Substitutions in an antibody Fv modelled against a PadR transcription regulator

The target was a transcription regulator PadR N-terminal domain-containing protein: MNTDNAKSQMRKGMLEYCVLLLLSRQASYATDIIAQLKEAELIVVEGTLYPLLSRLKKDGLLSYQWQESTQGPPRKYYELTEDGRTALQELNSAWAQLTRTVDLLKQNQV

The starting antibody Fv was: VH: QVQLVQSGAEVKKPGASVKVSCKASGYTFTYFFMHWVRQAPGQGLEWMGYIVIALDETKYNEKFKGKATMTSDTSASTAYMELSSLRSDDTAVYYCAREAYPDSEAFDYWGQGTTVTVSS VL: DIVMTQSPSTLSASVGDRVTITCKASQSISNQLAWYQQKPGKAPKLLISDASTLQSGVPSRFSGSGSGTEFTLTISSLQPDDFATYFCQQFKSLPYTFGQGTKLEIK

The two are predicted to dock like this:
Amino acid sequence: MNTDNAKSQMRKGMLEYCVLLLLSRQASYATDIIAQLKEAELIVVEGTLYPLLSRLKKDGLLSYQWQESTQGPPRKYYELTEDGRTALQELNSAWAQLTRTVDLLKQNQV
Amino acid sequence: QVQLVQSGAEVKKPGASVKVSCKASGYTFTYFFMHWVRQAPGQGLEWMGYIVIALDETKYNEKFKGKATMTSDTSASTAYMELSSLRSDDTAVYYCAREAYPDSEAFDYWGQGTTVTVSS
Amino acid sequence: DIVMTQSPSTLSASVGDRVTITCKASQSISNQLAWYQQKPGKAPKLLISDASTLQSGVPSRFSGSGSGTEFTLTISSLQPDDFATYFCQQFKSLPYTFGQGTKLEIK
């Protein structure tokens, strides 16, 4: 197994959850989401994030509003829907269980 | 310039399969969704589904689940749609269409269409 | 499924006329509507996105308006090149749906 590829697959598997986490705190522009993920050490490019946001909106987990901008055309401002908050709670529980499992396994290693 | 070039017309018998291709050029293929839309003779437009190229994920209109299979080949910048178990009422023009801009969902570029004729 | 209903089904008009085509959604779609033009034997062409945004390369005589459940496409001064069938399409929720079309015939 190439460890760089394995790290990439782990990050891709978590991106959706991380986006929902960020939007649960406040609605954001896509550029703000990228910046916040980078600050949390999860580097994502626009070519991955924009398709994901669009798919999450099509799934009914996100909605957007156009916001006026003094610096150019209106921009999409994303927020969680009620279904998005429900999905996030399910993912929180799944993550907590996975984290407990991994931590137990690490404690038992020699 | 953005272009979507589809494979040529197909004449098939009932029960056969057909695979329509849609080759994209002039843009970064993986940044956009590819949709498929059909138009039966003399009829309106009907949305069939999409593939999210970057995520290799598909979503089908319920009407076409089991009929259509959408795939892509990123190395060839080509999307595919396969229709199985063809029937005469599958006779239509099939279009690929690109979703506009990363955040927009309107279809800004369309392939020229592929006519699939199913006759006994 | 959101039903999109266009009116009229057929419209006859003369060069220079102002024409209006209406699209009604069975439920609110906010501004998530597109207008397409289709000429015989050709693929549809995007005219208007997000109810009112004119696409690059589309003549300024085309305009779109509306929000919620009722939308209009207006051609301010009809040209011979505008003979076509026009479709609206909602992208608020899946499945995406199109109106049945409006055939614009030039007298």

The target site comprised helical residues Glu46, Gly47, Tyr50, Pro51, Ser54, Arg55, Lys57 and Lys58, and strand residues Tyr64, Trp66 and Lys76. Numbering is sequential along each chain. All structures and binding outcomes here were computed, not measured. Each trial modified the best design so far, called the working design.

Trial 1 changed heavy-chain Glu57 to Tyr and light-chain Phe91 to Gln. The glutamate had formed a salt bridge with target Arg55, and the phenylalanine a backbone hydrogen bond with target Lys57. The pair was predicted to weaken binding. No reliable complex emerged; losing the charge pair may have contributed.

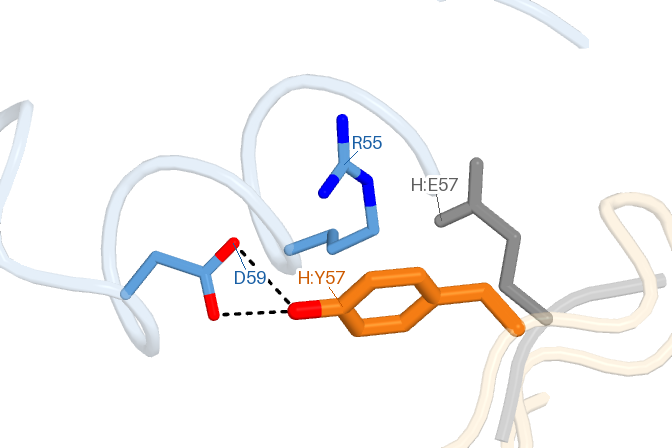
Heavy-chain Glu57 to Tyr beside target Arg55 and Asp59, with the old side chain gray, the new one orange and target residues blue. The close-ups each come from a single predicted structure, whose polar contacts are dashed; only those that persist from model to model count as bonds in the text.

Trial 2 combined heavy-chain Tyr50 to Gln and Asp103 to Trp. The tyrosine had rested against target Lys58, while the aspartate grazed target Lys76. The predicted effect was strongly negative. The variant could not be placed confidently, and either lost packing or added bulk could have been responsible.

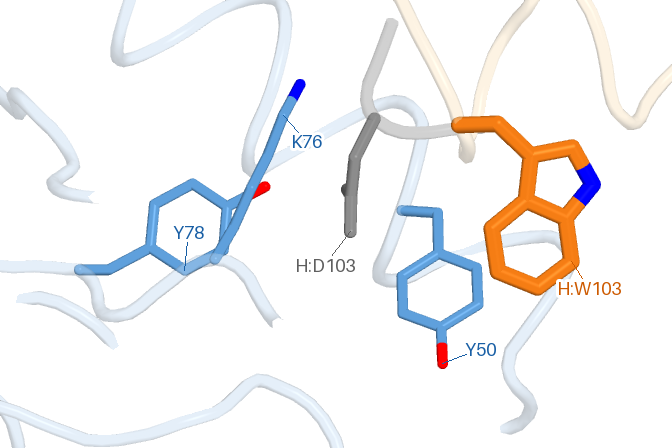
Heavy-chain Asp103 to Trp, overlaid on the earlier pose, with target Tyr50, Lys76 and Tyr78.

Trial 3 changed heavy-chain Glu105 to Arg in CDR-H3, where the glutamate had formed salt bridges with target Lys57 and Lys58. This was predicted to be very harmful. The pose was uncertain, but a positive charge beside two lysines would probably be repelled.

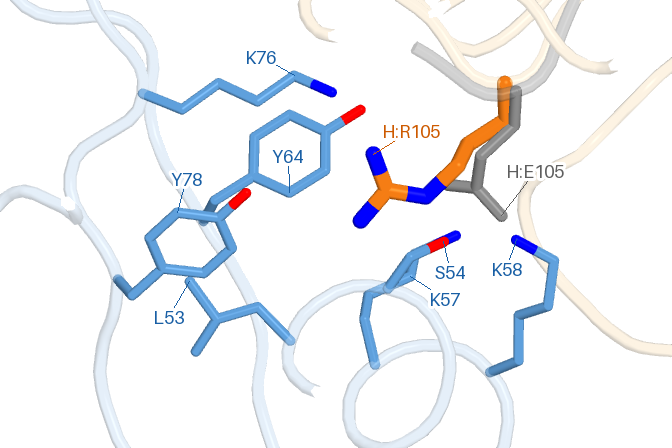
Heavy-chain Glu105 to Arg, overlaid on the earlier pose, with target Lys57, Lys58 and Tyr64.

In trial 4, light-chain Phe91 to Tyr added a hydroxyl to a residue with a backbone hydrogen bond to target Lys57. The substitution was predicted to be harmless, but was not kept. That bond persisted, presumably being independent of the ring. New hydrogen bonds from the heavy chain to target Lys12 and Tyr78 brought no clear gain.

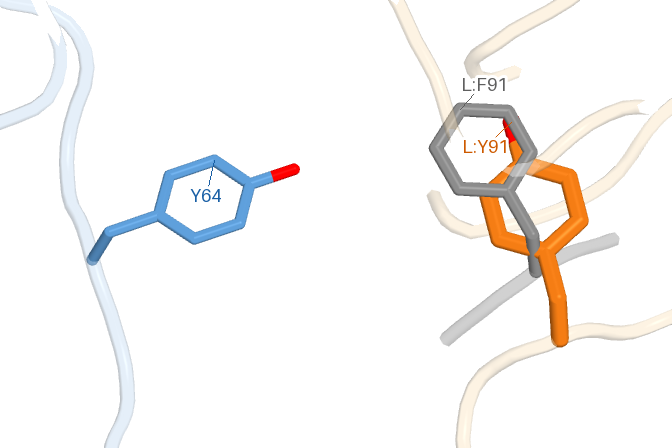
Light-chain Phe91 to Tyr near target Tyr64.

Trial 5 changed heavy-chain Phe33 to Met in CDR-H1, replacing a ring that lay against target Pro51, Ser54, Arg55 and Lys58. The predicted effect was neutral, and the working design stood. Methionine retained only the Lys58 contact, although new packing elsewhere, against target Pro51 and Trp66, may have compensated.

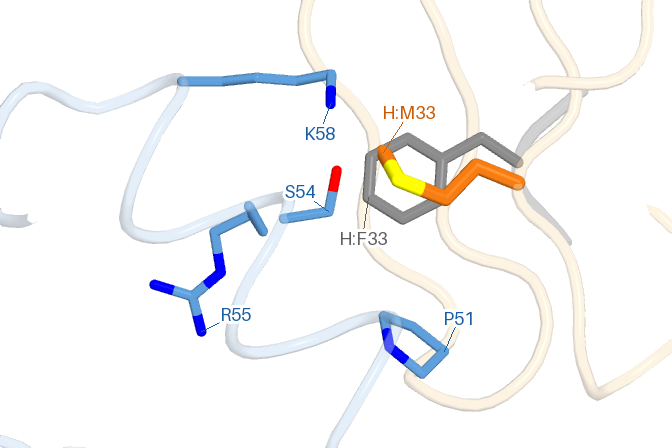
Heavy-chain Phe33 to Met with target Pro51, Ser54, Arg55 and Lys58.

Trial 6 paired heavy-chain Tyr50 to Leu with Asp103 to Tyr, altering the packing against target Lys58 and the marginal contact with target Lys76. Binding was predicted to weaken greatly, and no dependable pose resulted. As in trial 2, the two positions' effects could not be separated.

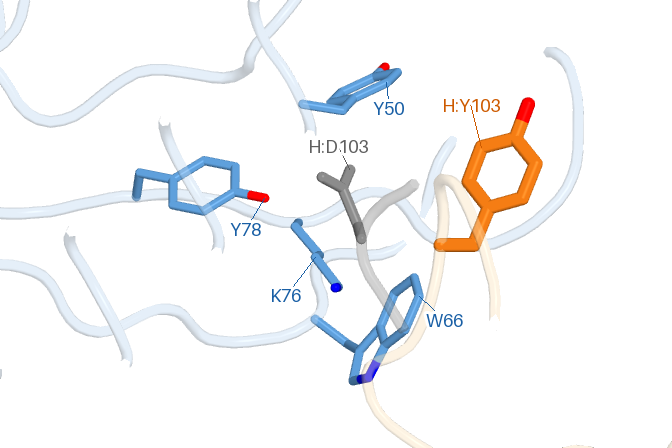
Heavy-chain Asp103 to Tyr near target Tyr50, Trp66, Lys76 and Tyr78.

In trial 7, heavy-chain Phe33 to Tyr extended the ring that contacted the target helix from Pro51 to Lys58. The predicted effect was negative. The new contacts were uncertain, but a hydroxyl may have been hard to bury there.

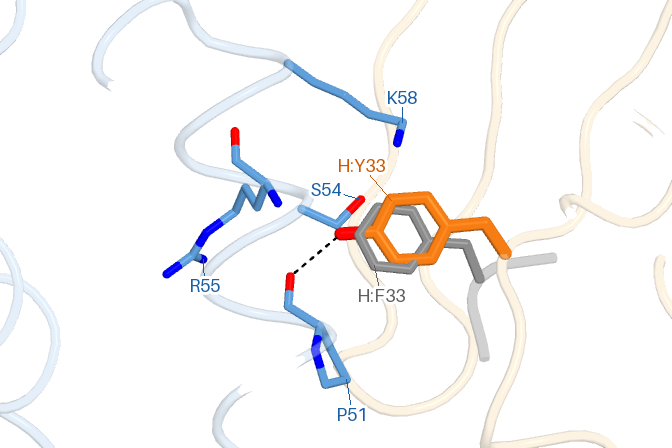
Heavy-chain Phe33 to Tyr with target Pro51, Ser54, Arg55 and Lys58.

Trial 8 changed heavy-chain Glu105 to Tyr, putting an aromatic residue in place of the partner of target Lys57 and Lys58. This was predicted to weaken binding sharply. No convincing pose was found, and the loss of both salt bridges was the likely cause.

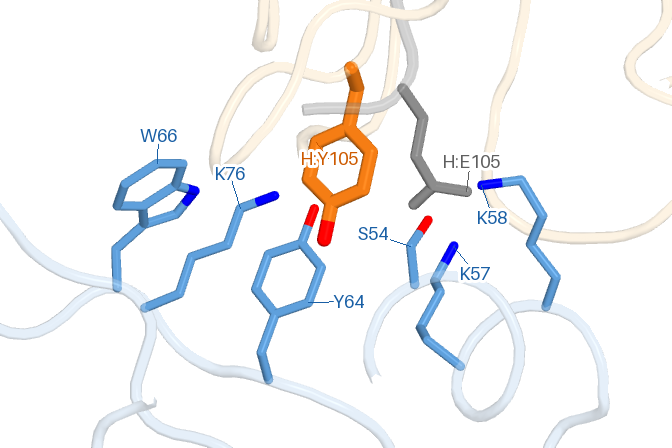
Heavy-chain Glu105 to Tyr, overlaid on the earlier pose, with target Lys57, Lys58 and Tyr64.

Trial 9 changed heavy-chain Tyr31 to Leu, at a CDR-H1 position touching target Gly47. Predicted binding was essentially unchanged, and the substitution was not adopted. Leucine made the same contact, suggesting that a ring was unnecessary.

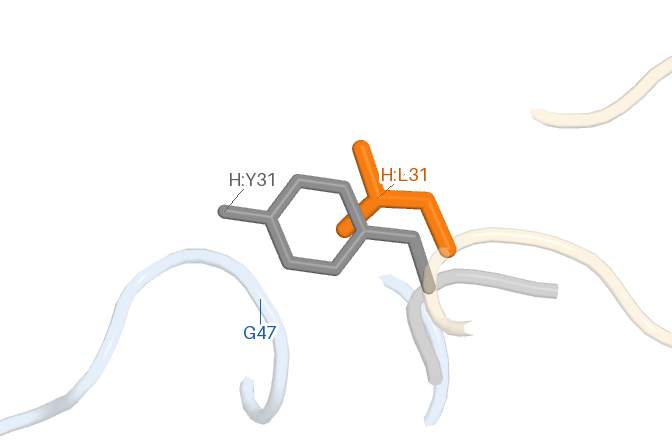
Heavy-chain Tyr31 to Leu beside target Gly47.

In trial 10, heavy-chain Glu105 to Trp exchanged the carboxylate bridging target Lys57 and Lys58 for an indole. The predicted effect was strongly negative. The complex could not be modelled reliably; a bulky, uncharged ring presumably could not replace the ionic contacts.

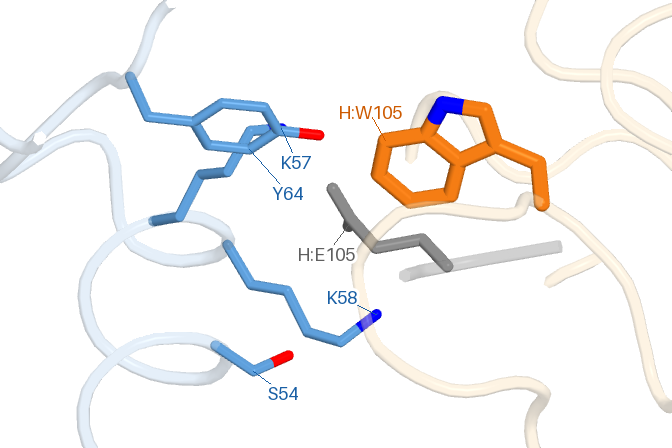
Heavy-chain Glu105 to Trp with target Ser54, Lys57, Lys58 and Tyr64.

Trial 11 combined heavy-chain Glu99 to Asp and light-chain Tyr96 to Trp. The glutamate had hydrogen-bonded to target Ser54 and formed a salt bridge with target Lys58, which the tyrosine also met through packing and a hydrogen bond. The pair was predicted to be harmful. With the pose unresolved, either the shorter acid or the larger ring might have disturbed the fit around that lysine.

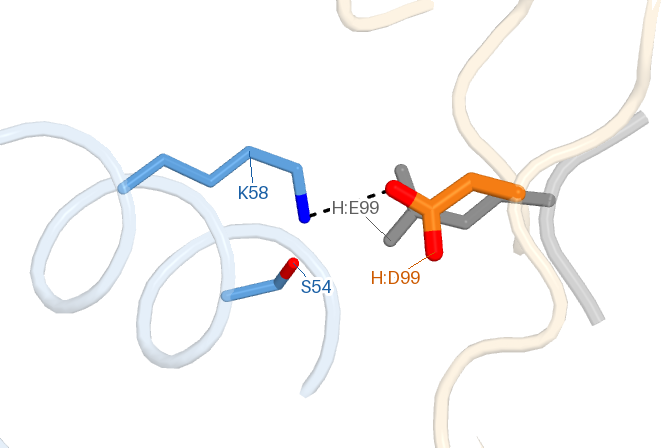
Heavy-chain Glu99 to Asp beside target Ser54 and Lys58.

Trial 12 changed heavy-chain Phe33 to Val and light-chain Gln32 to Tyr. The former had lain along the target helix, and the latter had hydrogen-bonded to target Lys57. Together they were predicted to weaken binding substantially. No trustworthy pose distinguished reduced packing from a lost hydrogen bond as the cause.

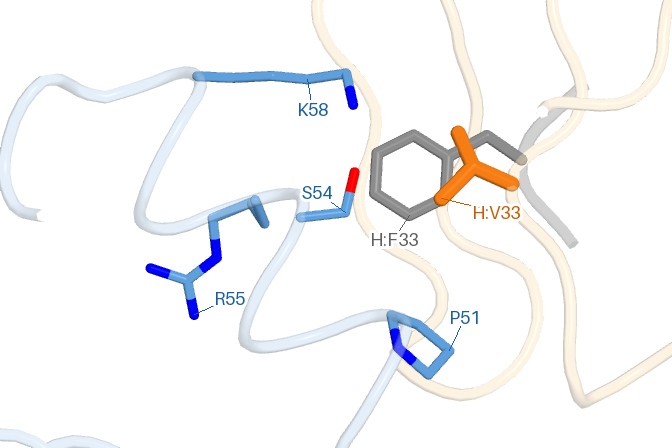
Heavy-chain Phe33 to Val with target Pro51, Ser54, Arg55 and Lys58.

Trial 13 changed heavy-chain Phe33 to Lys, again replacing the ring against target Pro51, Ser54, Arg55 and Lys58. It was predicted to be very harmful. The geometry was uncertain, though repulsion from the two basic target residues was plausible.

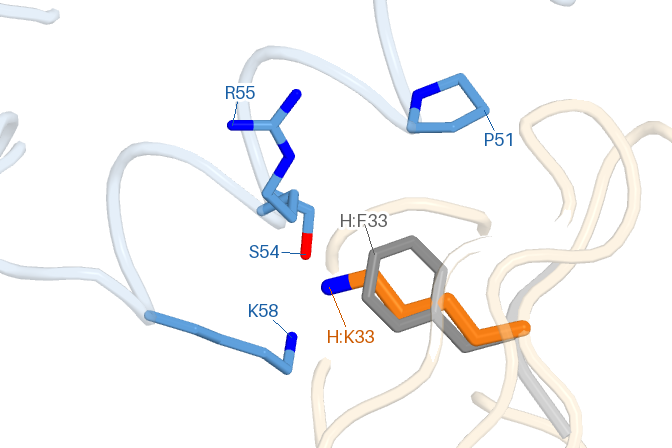
Heavy-chain Phe33 to Lys, overlaid on the earlier pose, with target Pro51, Ser54, Arg55 and Lys58.

Trial 14 changed heavy-chain Pro102 to Lys in CDR-H3, where the proline had rested against target Tyr50. The predicted effect was strongly positive, and the variant became the working design. Lysine kept that packing and added a salt bridge to target Glu46 and a backbone hydrogen bond to target Lys76. Light-chain Asp50 also gained contact with target Trp66. The long, basic side chain probably helped by reaching the site's acidic residue, and removing proline may have let the loop adjust.

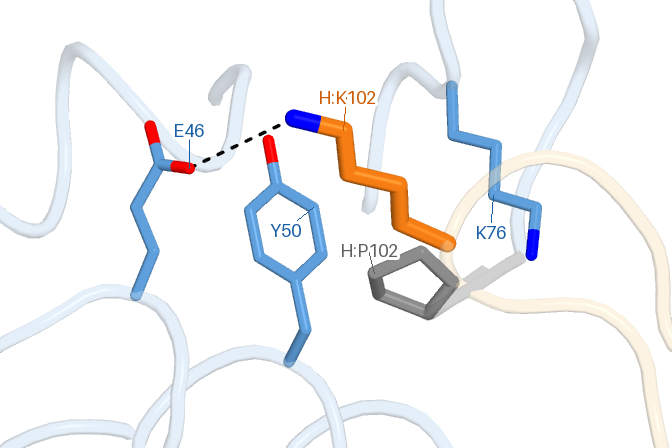
Heavy-chain Pro102 to Lys with target Glu46, Tyr50 and Lys76.

Trial 15 combined heavy-chain Glu105 to Tyr and light-chain Lys92 to Tyr. The glutamate had bridged target Lys57 and Lys58 and now also hydrogen-bonded to target Tyr64; Lys92 had made a backbone hydrogen bond with target Lys57. Binding was predicted to weaken greatly. Heavy-chain Tyr105 contacted target Ser54, Tyr64, Lys76 and Tyr78, while light-chain Tyr92 only brushed target Lys57. The new contacts apparently could not make up for the lost bonds.

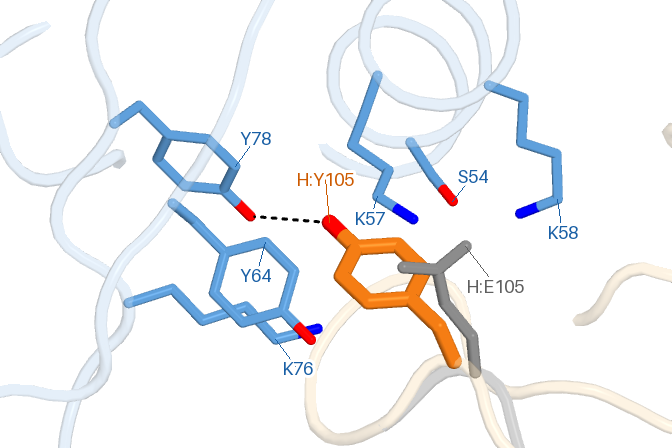
Heavy-chain Glu105 to Tyr with target Ser54, Lys57, Lys58, Tyr64, Lys76 and Tyr78.

Trial 16 paired heavy-chain Val52 to Leu in CDR-H2 with Ala100 to Pro in CDR-H3. The valine had scarcely reached target Pro51 and Arg55, and the alanine had no consistent target contact. The pair was predicted to be helpful, and both were carried forward. Leucine packed against both target residues, while proline still made no stable contact. Heavy-chain Tyr101 gained packing with target Pro51, and heavy-chain Asp103 a backbone hydrogen bond to target Lys76, although heavy-chain Tyr31 and Phe33 lost contacts. Leucine's reach, a stiffer loop or both could have explained the gain.

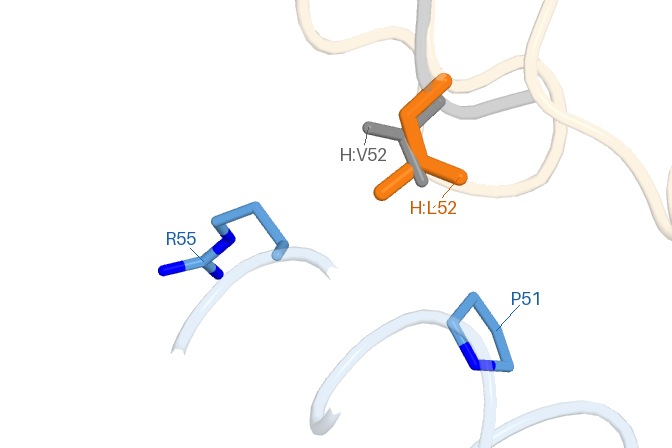
Heavy-chain Val52 to Leu beside target Pro51 and Arg55.

In trial 17, heavy-chain Glu105 to Gln put an amide in place of the acid contacting target Lys57, Lys58 and Tyr64. The predicted effect was negative. Glutamine hydrogen-bonded to target Lys57 and Tyr64 but formed neither salt bridge, suggesting that charge mattered as well as shape.

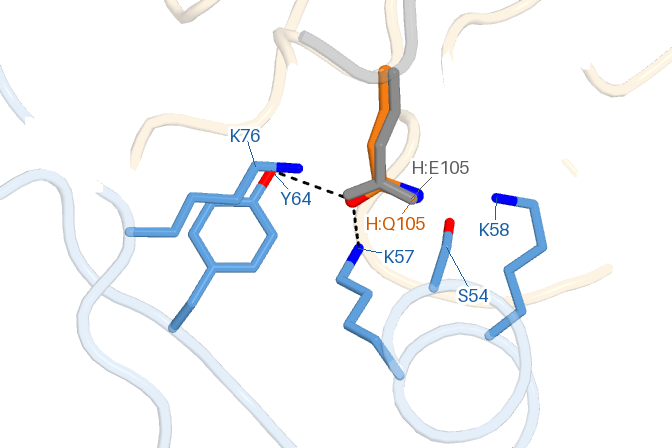
Heavy-chain Glu105 to Gln with target Lys57, Lys58 and Tyr64.

The best design overall carried heavy-chain Val52 to Leu, Ala100 to Pro and Pro102 to Lys: VH: QVQLVQSGAEVKKPGASVKVSCKASGYTFTYFFMHWVRQAPGQGLEWMGYILIALDETKYNEKFKGKATMTSDTSASTAYMELSSLRSDDTAVYYCAREPYKDSEAFDYWGQGTTVTVSS VL: DIVMTQSPSTLSASVGDRVTITCKASQSISNQLAWYQQKPGKAPKLLISDASTLQSGVPSRFSGSGSGTEFTLTISSLQPDDFATYFCQQFKSLPYTFGQGTKLEIK

Together these were predicted to strengthen binding greatly over the start, with moderate confidence in the modelled interface.

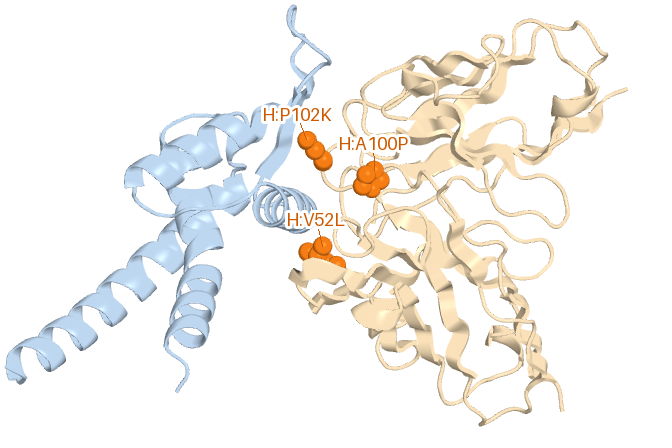
The final complex, with the target pale blue, the binder pale orange and side chains differing from the start as orange spheres.

The predictions favored a binder that matched the charges along the target helix. Heavy-chain Glu105, Glu99 and Glu57 met the basic patch of target Arg55, Lys57 and Lys58, while heavy-chain Lys102 reached target Glu46. The evidence for an acid was firmest at heavy-chain position 105, where basic, aromatic and amide replacements were all predicted to be harmful.

Around these charges, the predictions favored nonpolar Phe or Met at heavy-chain position 33 over Tyr or Lys, and heavy-chain Leu52 together with Pro100. Heavy-chain position 31 tolerated Leu, and light-chain position 91 tolerated Tyr. They disfavored disturbing heavy-chain Tyr50 and light-chain Gln32, Lys92 and Tyr96, which surrounded target Lys57 and Lys58, although those positions were tested only in paired substitutions.